Side-chain choices in a minibinder against a VapC toxin

The surface this binder covers is a stretch of helices and adjoining loops, with both hydrophobic and polar side chains, on a type II toxin-antitoxin system VapC family toxin from Methylococcaceae. The 87-residue minibinder lays its first helix across that surface, with a few contacts from its second. All structures and outcomes here come from modelling, not from experiment.

Target sequence: MKFVVVDASVAVKWLLPQQPEEADVDKALQLLQAVSRQDVRLLQPPHFLAELMGVVVRLAPDHAARLFTAVQHLEISVVDSAAVYQTAMRLSRELKHHLFDTLYHAAALETSDVVLITADAAYYRKAVDIGKIVLLQDYLAT

Starting binder: MKRKRTKFEKWMDKLFLFVAKLLIHQMLNMDPNESEIHVFRRKANHVVDILKDVDIPELREPVEELEKAKDVRERKKALRKLLKKME

Co-folded model of the target and the binder:
């Protein structure tokens, strides 16, 4: 069983309609298929659901209740240790980046053999040298 | 006349099919003891509810088989049929 962390930039691509020709759509669906086959499990900081559903309520309010039900089925493991928060705060200061975003990367950094998969290229460019972060477009279903 | 499904409804059907596959894989990997049988049954009910709502004609027969199943063995038989048709 392999764990990954995803941020809202990835999970939104599962919940809201995407144009089929976008390269990130194919990778997002490959990742979701890996989750459905139990090849991969989601490991998330505790604010993930709230952040994701905040986007959904704003962009697709009439579908939010059904989308919440779907997310509840995705078998998400939550990590909220002191070490995750301490690392997230350090990253937020060092990278000058919002804490809610660095919490995803911290969850991966504090867990053995886990990476953050993100579609946020701006965060990726800041954080690539720290490691344990992969752009969604570079994800390989292995 | 039946209402045409919107772009969002079609996307949600796709998402729920992935969710149904996840539940099926979880159940096929379970070997429930007496204390776990109610969890197994509850998951089966979720799969039935999802697949009836999405309502794919090719899946109707194995969905009914799953709904009518009385034990773990019968449920797993129906789940394997569902997974094969959903590939």
């Amino acid at each position: 069983m392999k764990f990954v962390v995803v941020d809202a930039s990835v999970a939104v691509k599962w919940l809201l309609p995407q144009q089929p020709e976008e390269a990130d759509v194919d990778k997002a669906l490959q990742l979701l298929q890996a989750v459905s086959r139990q090849d991969v499990r989601l490991l998330q900081p505790p604010h993930f659901l709230a952040e994701l559903m905040g986007v959904v309520v704003r962009l697709a309010p009439d579908h939010a209740a059904r989308l919440f039900t779907a997310v509840q089925h995705l078998e998400i493991s939550v990590v909220d240790s002191a070490a995750v928060y301490q690392t997230a705060m350090r990253l937020s200061r060092e990278l000058k980046h919002h804490l809610f975003d660095t919490l995803y990367h911290a969850a991966a950094l504090e867990t053995s053999d886990v990476v953050l998969i993100t579609a946020d290229a701006a965060y990726y460019r800041k954080a690539v040298d720290i490691g344990k972060i992969v752009l969604l477009q570079d994800y390989l279903a292995t | 006349m039946k209402r045409k499904r919107t772009k969002f409804e079609k996307w949600m059907d796709k998402l729920f099919l992935f969710v149904a596959k996840l539940l099926i894989h979880q159940m096929l990997n379970m070997d429930p003891n007496e204390s776990e049988i109610h969890v197994f049954r509850r998951k089966a009910n979720h799969v039935v509810d999802i697949l009836k709502d999405v309502d794919i004609p090719e899946l109707r027969e194995p969905v009914e088989e799953l709904e009518k199943a009385k034990d773990v063995r019968e449920r797993k038989k129906a789940l394997r049929k569902l997974l094969k048709k959903m590939e």

Each step makes substitutions in the incumbent, the best binder so far, and is judged against it. Substitutions are always in the binder, and target residues are labelled as such.

Q: What happens with L15->M, F16->I and L22->N, all in the first helix?

A: The set is predicted to be strongly deleterious and is dropped. M15 trades target A70 for target W14 and L32, and I16 also loses A70. N22 hydrogen-bonds to the backbone of target V35 and E75 but no longer rests against Q38. Polar bonds may be poor compensation for lost hydrophobic bulk, though no single substitution can be blamed.

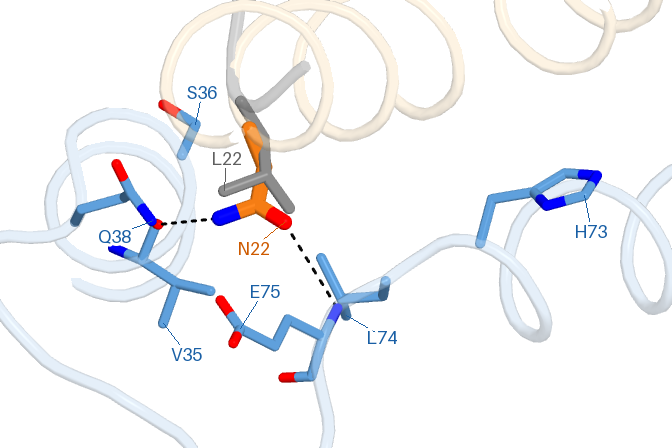
L22->N near target V35, S36, L74 and E75, with the old side chain gray, the new one orange and target residues blue. Only one of the repeated predictions is pictured each time, with dashes for its possible hydrogen bonds; the discussion ignores those that don't recur across predictions.

Q: How do F8->M, M12->I and F18->W fare?

A: They are predicted to be deleterious, so the incumbent stays. F8 touches target L16, P17, A60 and H63, whereas M8 keeps only H63. I12 retains methionine's partners, and W18 extends to target L29. Neighbouring binder W11 loses target L16 and Q18, so loosening along that loop is one possible cause.

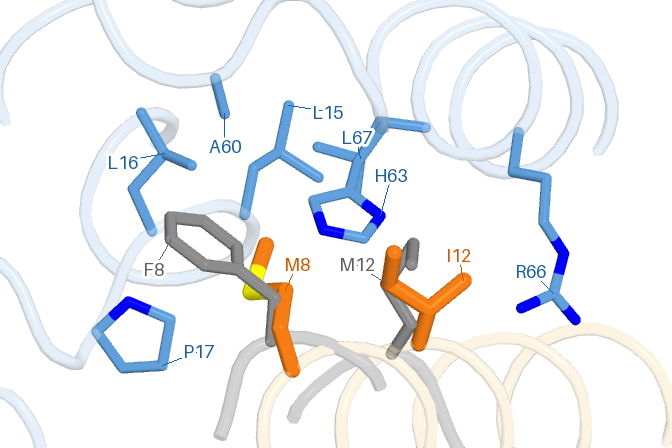
F8->M and M12->I beside target L16, P17, H63, R66 and L67.

Q: What about F16->N, F18->Y and K21->Y?

A: A strongly deleterious effect is predicted, and the set is discarded. F16 had covered target R66 and A70, F18 had met target L32, Q33 and S36, and K21 had only grazed S36. The variant cannot be placed reliably on the target, leaving no new contacts to explain the result.

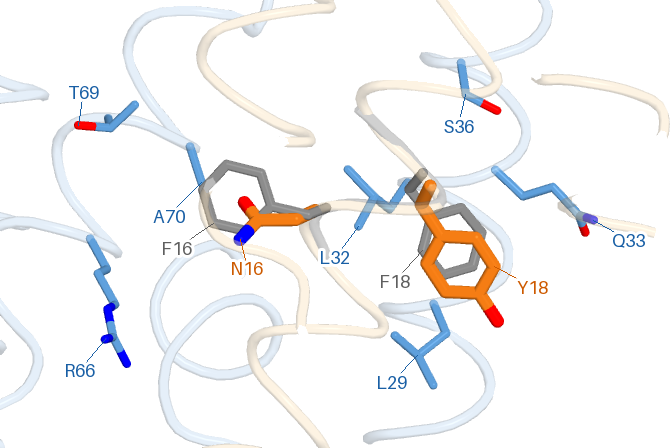
F18->Y and F16->N with target L32, Q33, S36, R66 and A70.

Q: What does W11->H do alone?

A: It is predicted to be neutral and is not kept. Histidine preserves tryptophan's hydrogen bond to the backbone of target W14, adds one to target L15, and still lies against target L16 and P17, though not Q18. A smaller ring seems sufficient here.

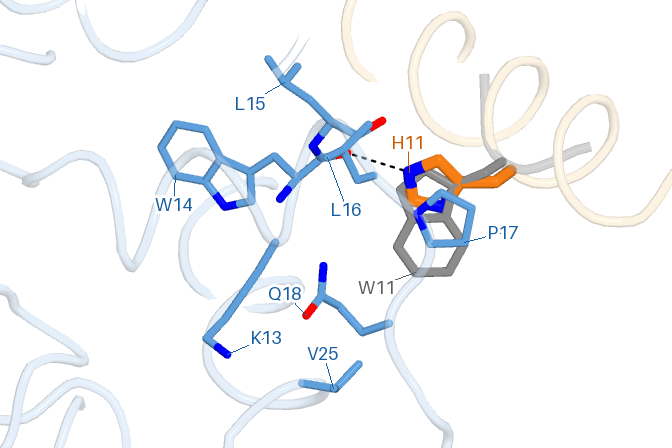
W11->H next to target W14, L15, L16 and P17.

Q: And L22->V alone?

A: This substitution is predicted to be strongly deleterious, and leucine remains. L22 spans target S36, Q38 and L74, but valine reaches only S36. Both are hydrophobic, so the likely problem is valine's shorter reach, perhaps compounded by its lower preference for helices.

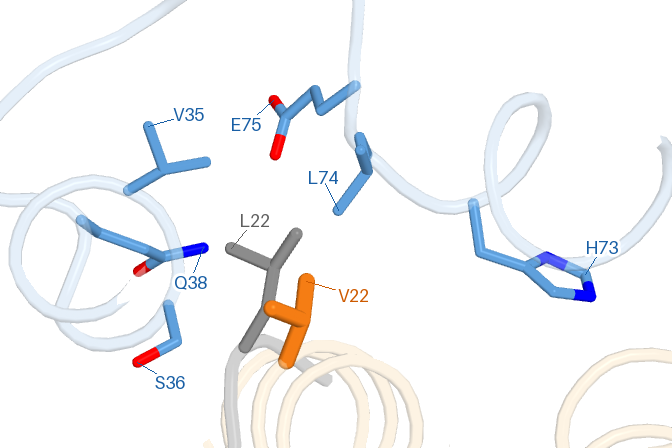
L22->V among target S36, Q38 and L74.

Q: What follows from F8->I?

A: The change is predicted to be beneficial and gives a new incumbent. I8 holds target P17 and H63 while giving up L16 and A60, and binder W11 gains a hydrogen bond to the backbone of target K13. The compact side chain may let its neighbour settle against the target, although the contacts alone do not clearly explain the gain.

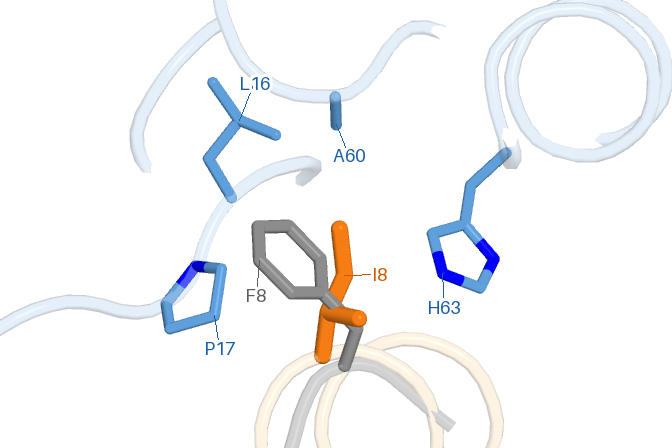
F8->I with target L16, P17, A60 and H63.

Q: How does the incumbent respond to W11->Y, M12->Q and F16->Y?

A: The combination is predicted to be strongly deleterious and is rejected. Y11 keeps the backbone hydrogen bond to target K13 but loses those to W14 and L16. Q12 and Y16 each form a hydrogen bond with target R66. They also bring polar groups close to target L67 and A70, where the cost of shedding water may outweigh the new bonds.

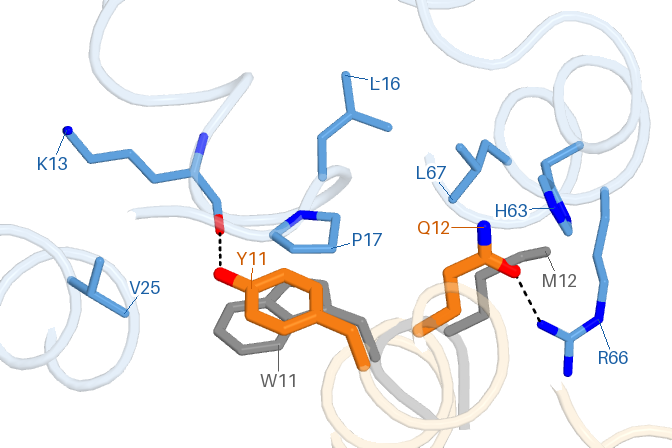
W11->Y and M12->Q near target K13, L16, P17, H63, R66 and L67.

Q: What comes of K14->E, F16->I and L22->M?

A: These are predicted to be strongly deleterious and go no further. Previously K14 lay against target L29, F16 against target R66 and A70, and L22 between target S36, Q38 and L74. Modelling finds no dependable arrangement for the new complex, so the charge reversal cannot be separated from the changes in shape.

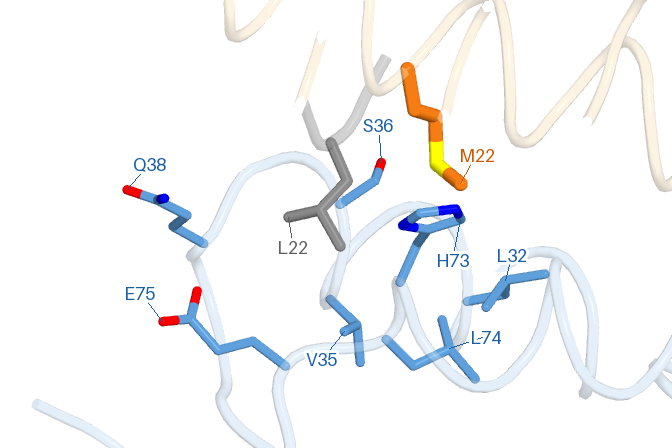
L22->M beside target S36, Q38 and L74.

Q: What is the effect of W11->Y and L22->Y, with H46->Y in the second helix?

A: Together they are predicted to be beneficial, and all are carried forward. Y22 adds target V35 and H73 to leucine's partners and hydrogen-bonds to the backbone of target L74. Where H46 met only target H73, Y46 also meets T69 and bonds to the backbone of A70. Binder K43 gains a salt bridge with target E75.

Y11 makes the same contacts as in the rejected set with Q12 and Y16. Broader coverage by Y22 and Y46 is therefore a plausible source of the gain, but neither is isolated.

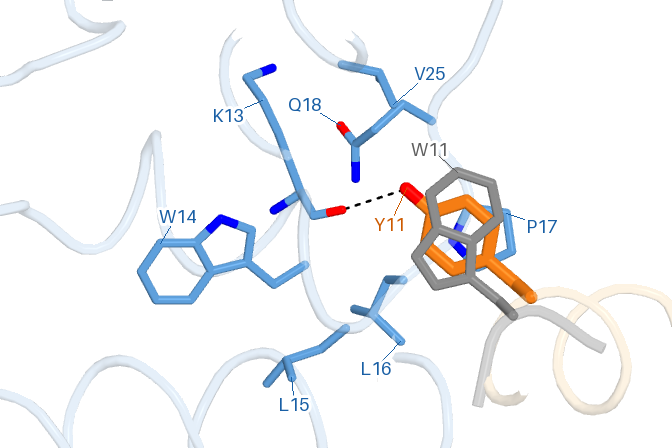
W11->Y alongside target K13, L15, L16 and P17.

Q: What results from L15->F, F18->R and K21->L?

A: This trio is predicted to be beneficial and joins the incumbent. Binder L15 touched target L15 and A70, while F15 also reaches target W14, L32, L67, V71 and L74, apparently filling a hydrophobic pocket. R18 keeps phenylalanine's contact with target L32, extends to L29 and hydrogen-bonds to Q33. L21 sits against target S36, which lysine hardly reached. Pocket filling is an attractive explanation, though the credit belongs to the set.

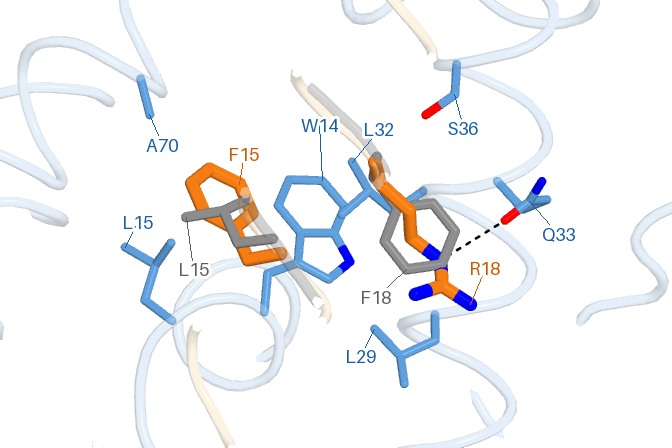
L15->F and F18->R with target W14, L15, L32, Q33 and A70.

Q: What does D53->Y do in the second helix?

A: The predicted effect is neutral, so aspartate stays. Its salt bridge with target R66 gives way to tyrosine lying against the same arginine, which binder I50 now touches too. Surface contact appears able to stand in for this charge pair.

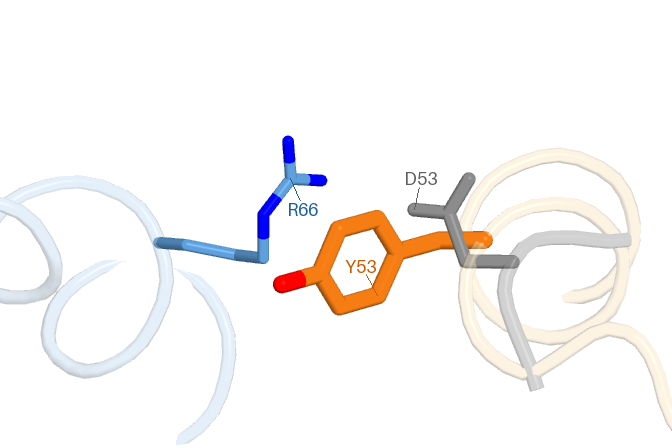
D53->Y next to target R66.

Q: How do F15->N, R18->L and H25->Y turn out?

A: They are predicted to be strongly deleterious and are set aside. The variant has no trustworthy placement, so only the former contacts are known: F15 in the pocket, R18 bonded to target Q33, and H25 against target R37 and Q38. A small polar asparagine is a poor chemical match for that pocket, but the other substitutions may contribute.

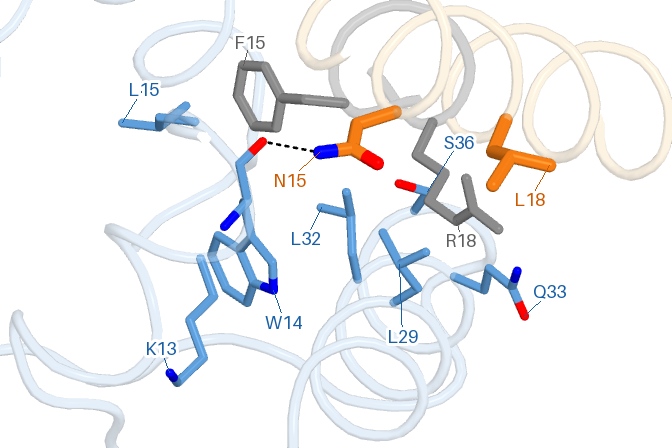
F15->N and R18->L near target W14, L15, L32 and Q33.

Q: What about E9->D, Y11->F and R18->K?

A: The set is predicted to be neutral, leaving the incumbent unchanged. D9 hydrogen-bonds to target H63, which E9 simply touched. F11 loses the bonds to the backbone of target K13 and L16 but still covers target L15, L16 and P17. K18 keeps the hydrogen bond to target Q33. These conservative changes seem tolerated, although small gains and losses could cancel.

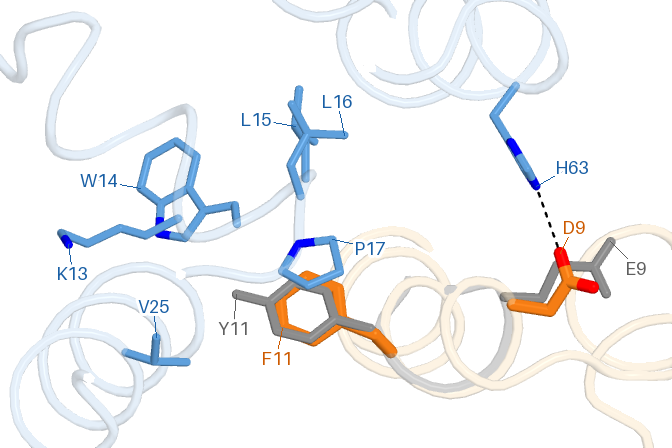
Y11->F and E9->D with target K13, L16, P17 and H63.

Q: What happens with R18->P, V19->I and Y22->H?

A: The prediction is strongly deleterious, and none is adopted. P18 retains only target L32, losing the hydrogen bonds to Q33 and S36, and proline probably distorts the helix. I19 meets target A70 and L74 as valine did. H22 bonds to the backbone of target V35 instead of L74 and loses Q38. The changes at 18 and 22 are the likelier causes.

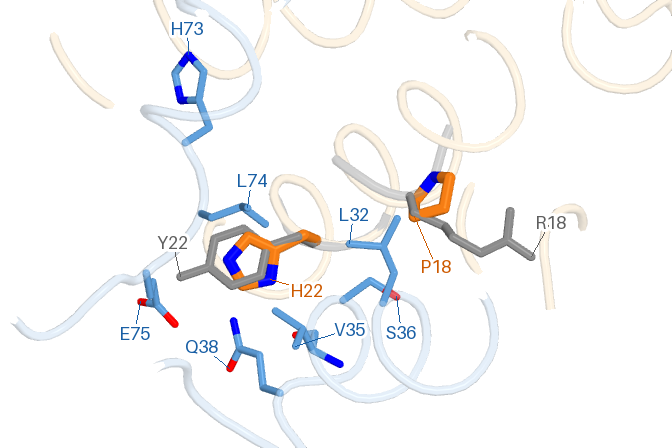
Y22->H and R18->P among target L32, V35, S36, Q38 and L74.

Q: What does E87->K do at the binder's C-terminus?

A: It is predicted to be neutral and is not retained. E87 only brushes target R37, and K87 has no lasting partner. The position is probably too peripheral for its charge to matter.

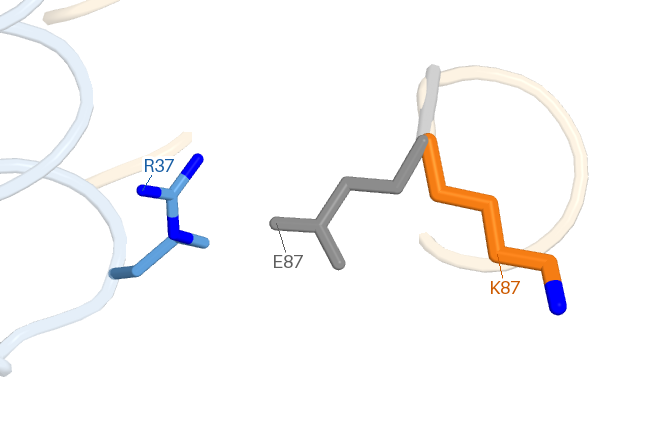
E87->K near target R37.

Q: How does Y22->F compare?

A: Removing the hydroxyl is predicted to be neutral, and tyrosine stays. F22 loses the hydrogen bond to the backbone of target L74 yet still covers target V35, S36, Q38 and L74. This suggests that the ring matters more than the bond.

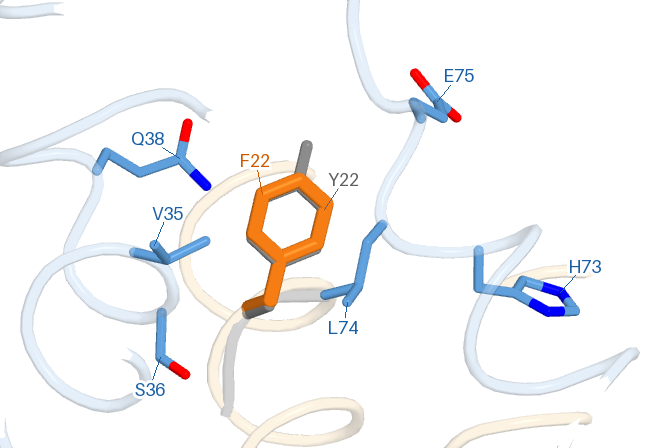
Y22->F with target V35, S36, Q38 and L74.

The best design overall carries F8->I, W11->Y, L15->F, F18->R, K21->L, L22->Y and H46->Y. It is predicted to be a large improvement on the start, and its interface is modelled with confidence.

Final binder: MKRKRTKIEKYMDKFFLRVALYLIHQMLNMDPNESEIHVFRRKANYVVDILKDVDIPELREPVEELEKAKDVRERKKALRKLLKKME

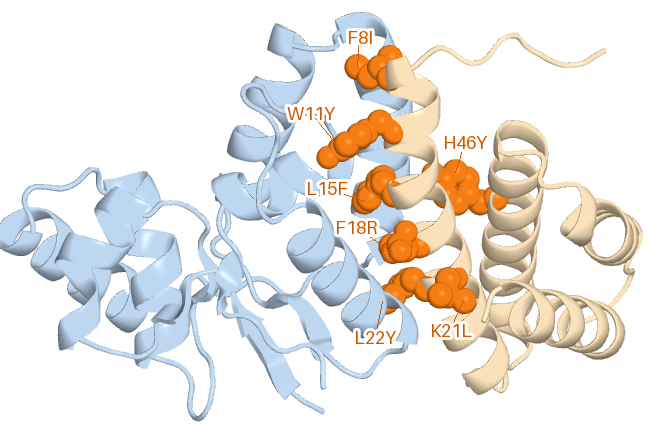
The whole final complex, with the target pale blue, the binder pale orange and side chains that differ from the start as orange spheres.

The predictions favor a binder whose first helix carries most of the interface. Position 15 suits phenylalanine, in the pocket lined by target W14, L15, L32, L67, A70, V71 and L74. Position 22 suits a large aromatic ring between target S36, Q38 and L74, with the hydroxyl optional. Isoleucine is preferred to phenylalanine at 8, while several rings are tolerated at 11. At 18, a long side chain that can hydrogen-bond to target Q33 fits. L21 and Y46 are supported only as parts of beneficial sets, and charge at 53 or 87 appears to matter little.

The clearest thing to avoid is shortening position 22 to valine. Every set that replaces binder M12 or F16 is also predicted to be deleterious, as are those placing asparagine at 15, proline at 18, or asparagine or histidine at 22, though none of these is tested alone. Overall, the predictions favor well-fitted hydrophobic coverage over extra hydrogen bonds gained at its expense.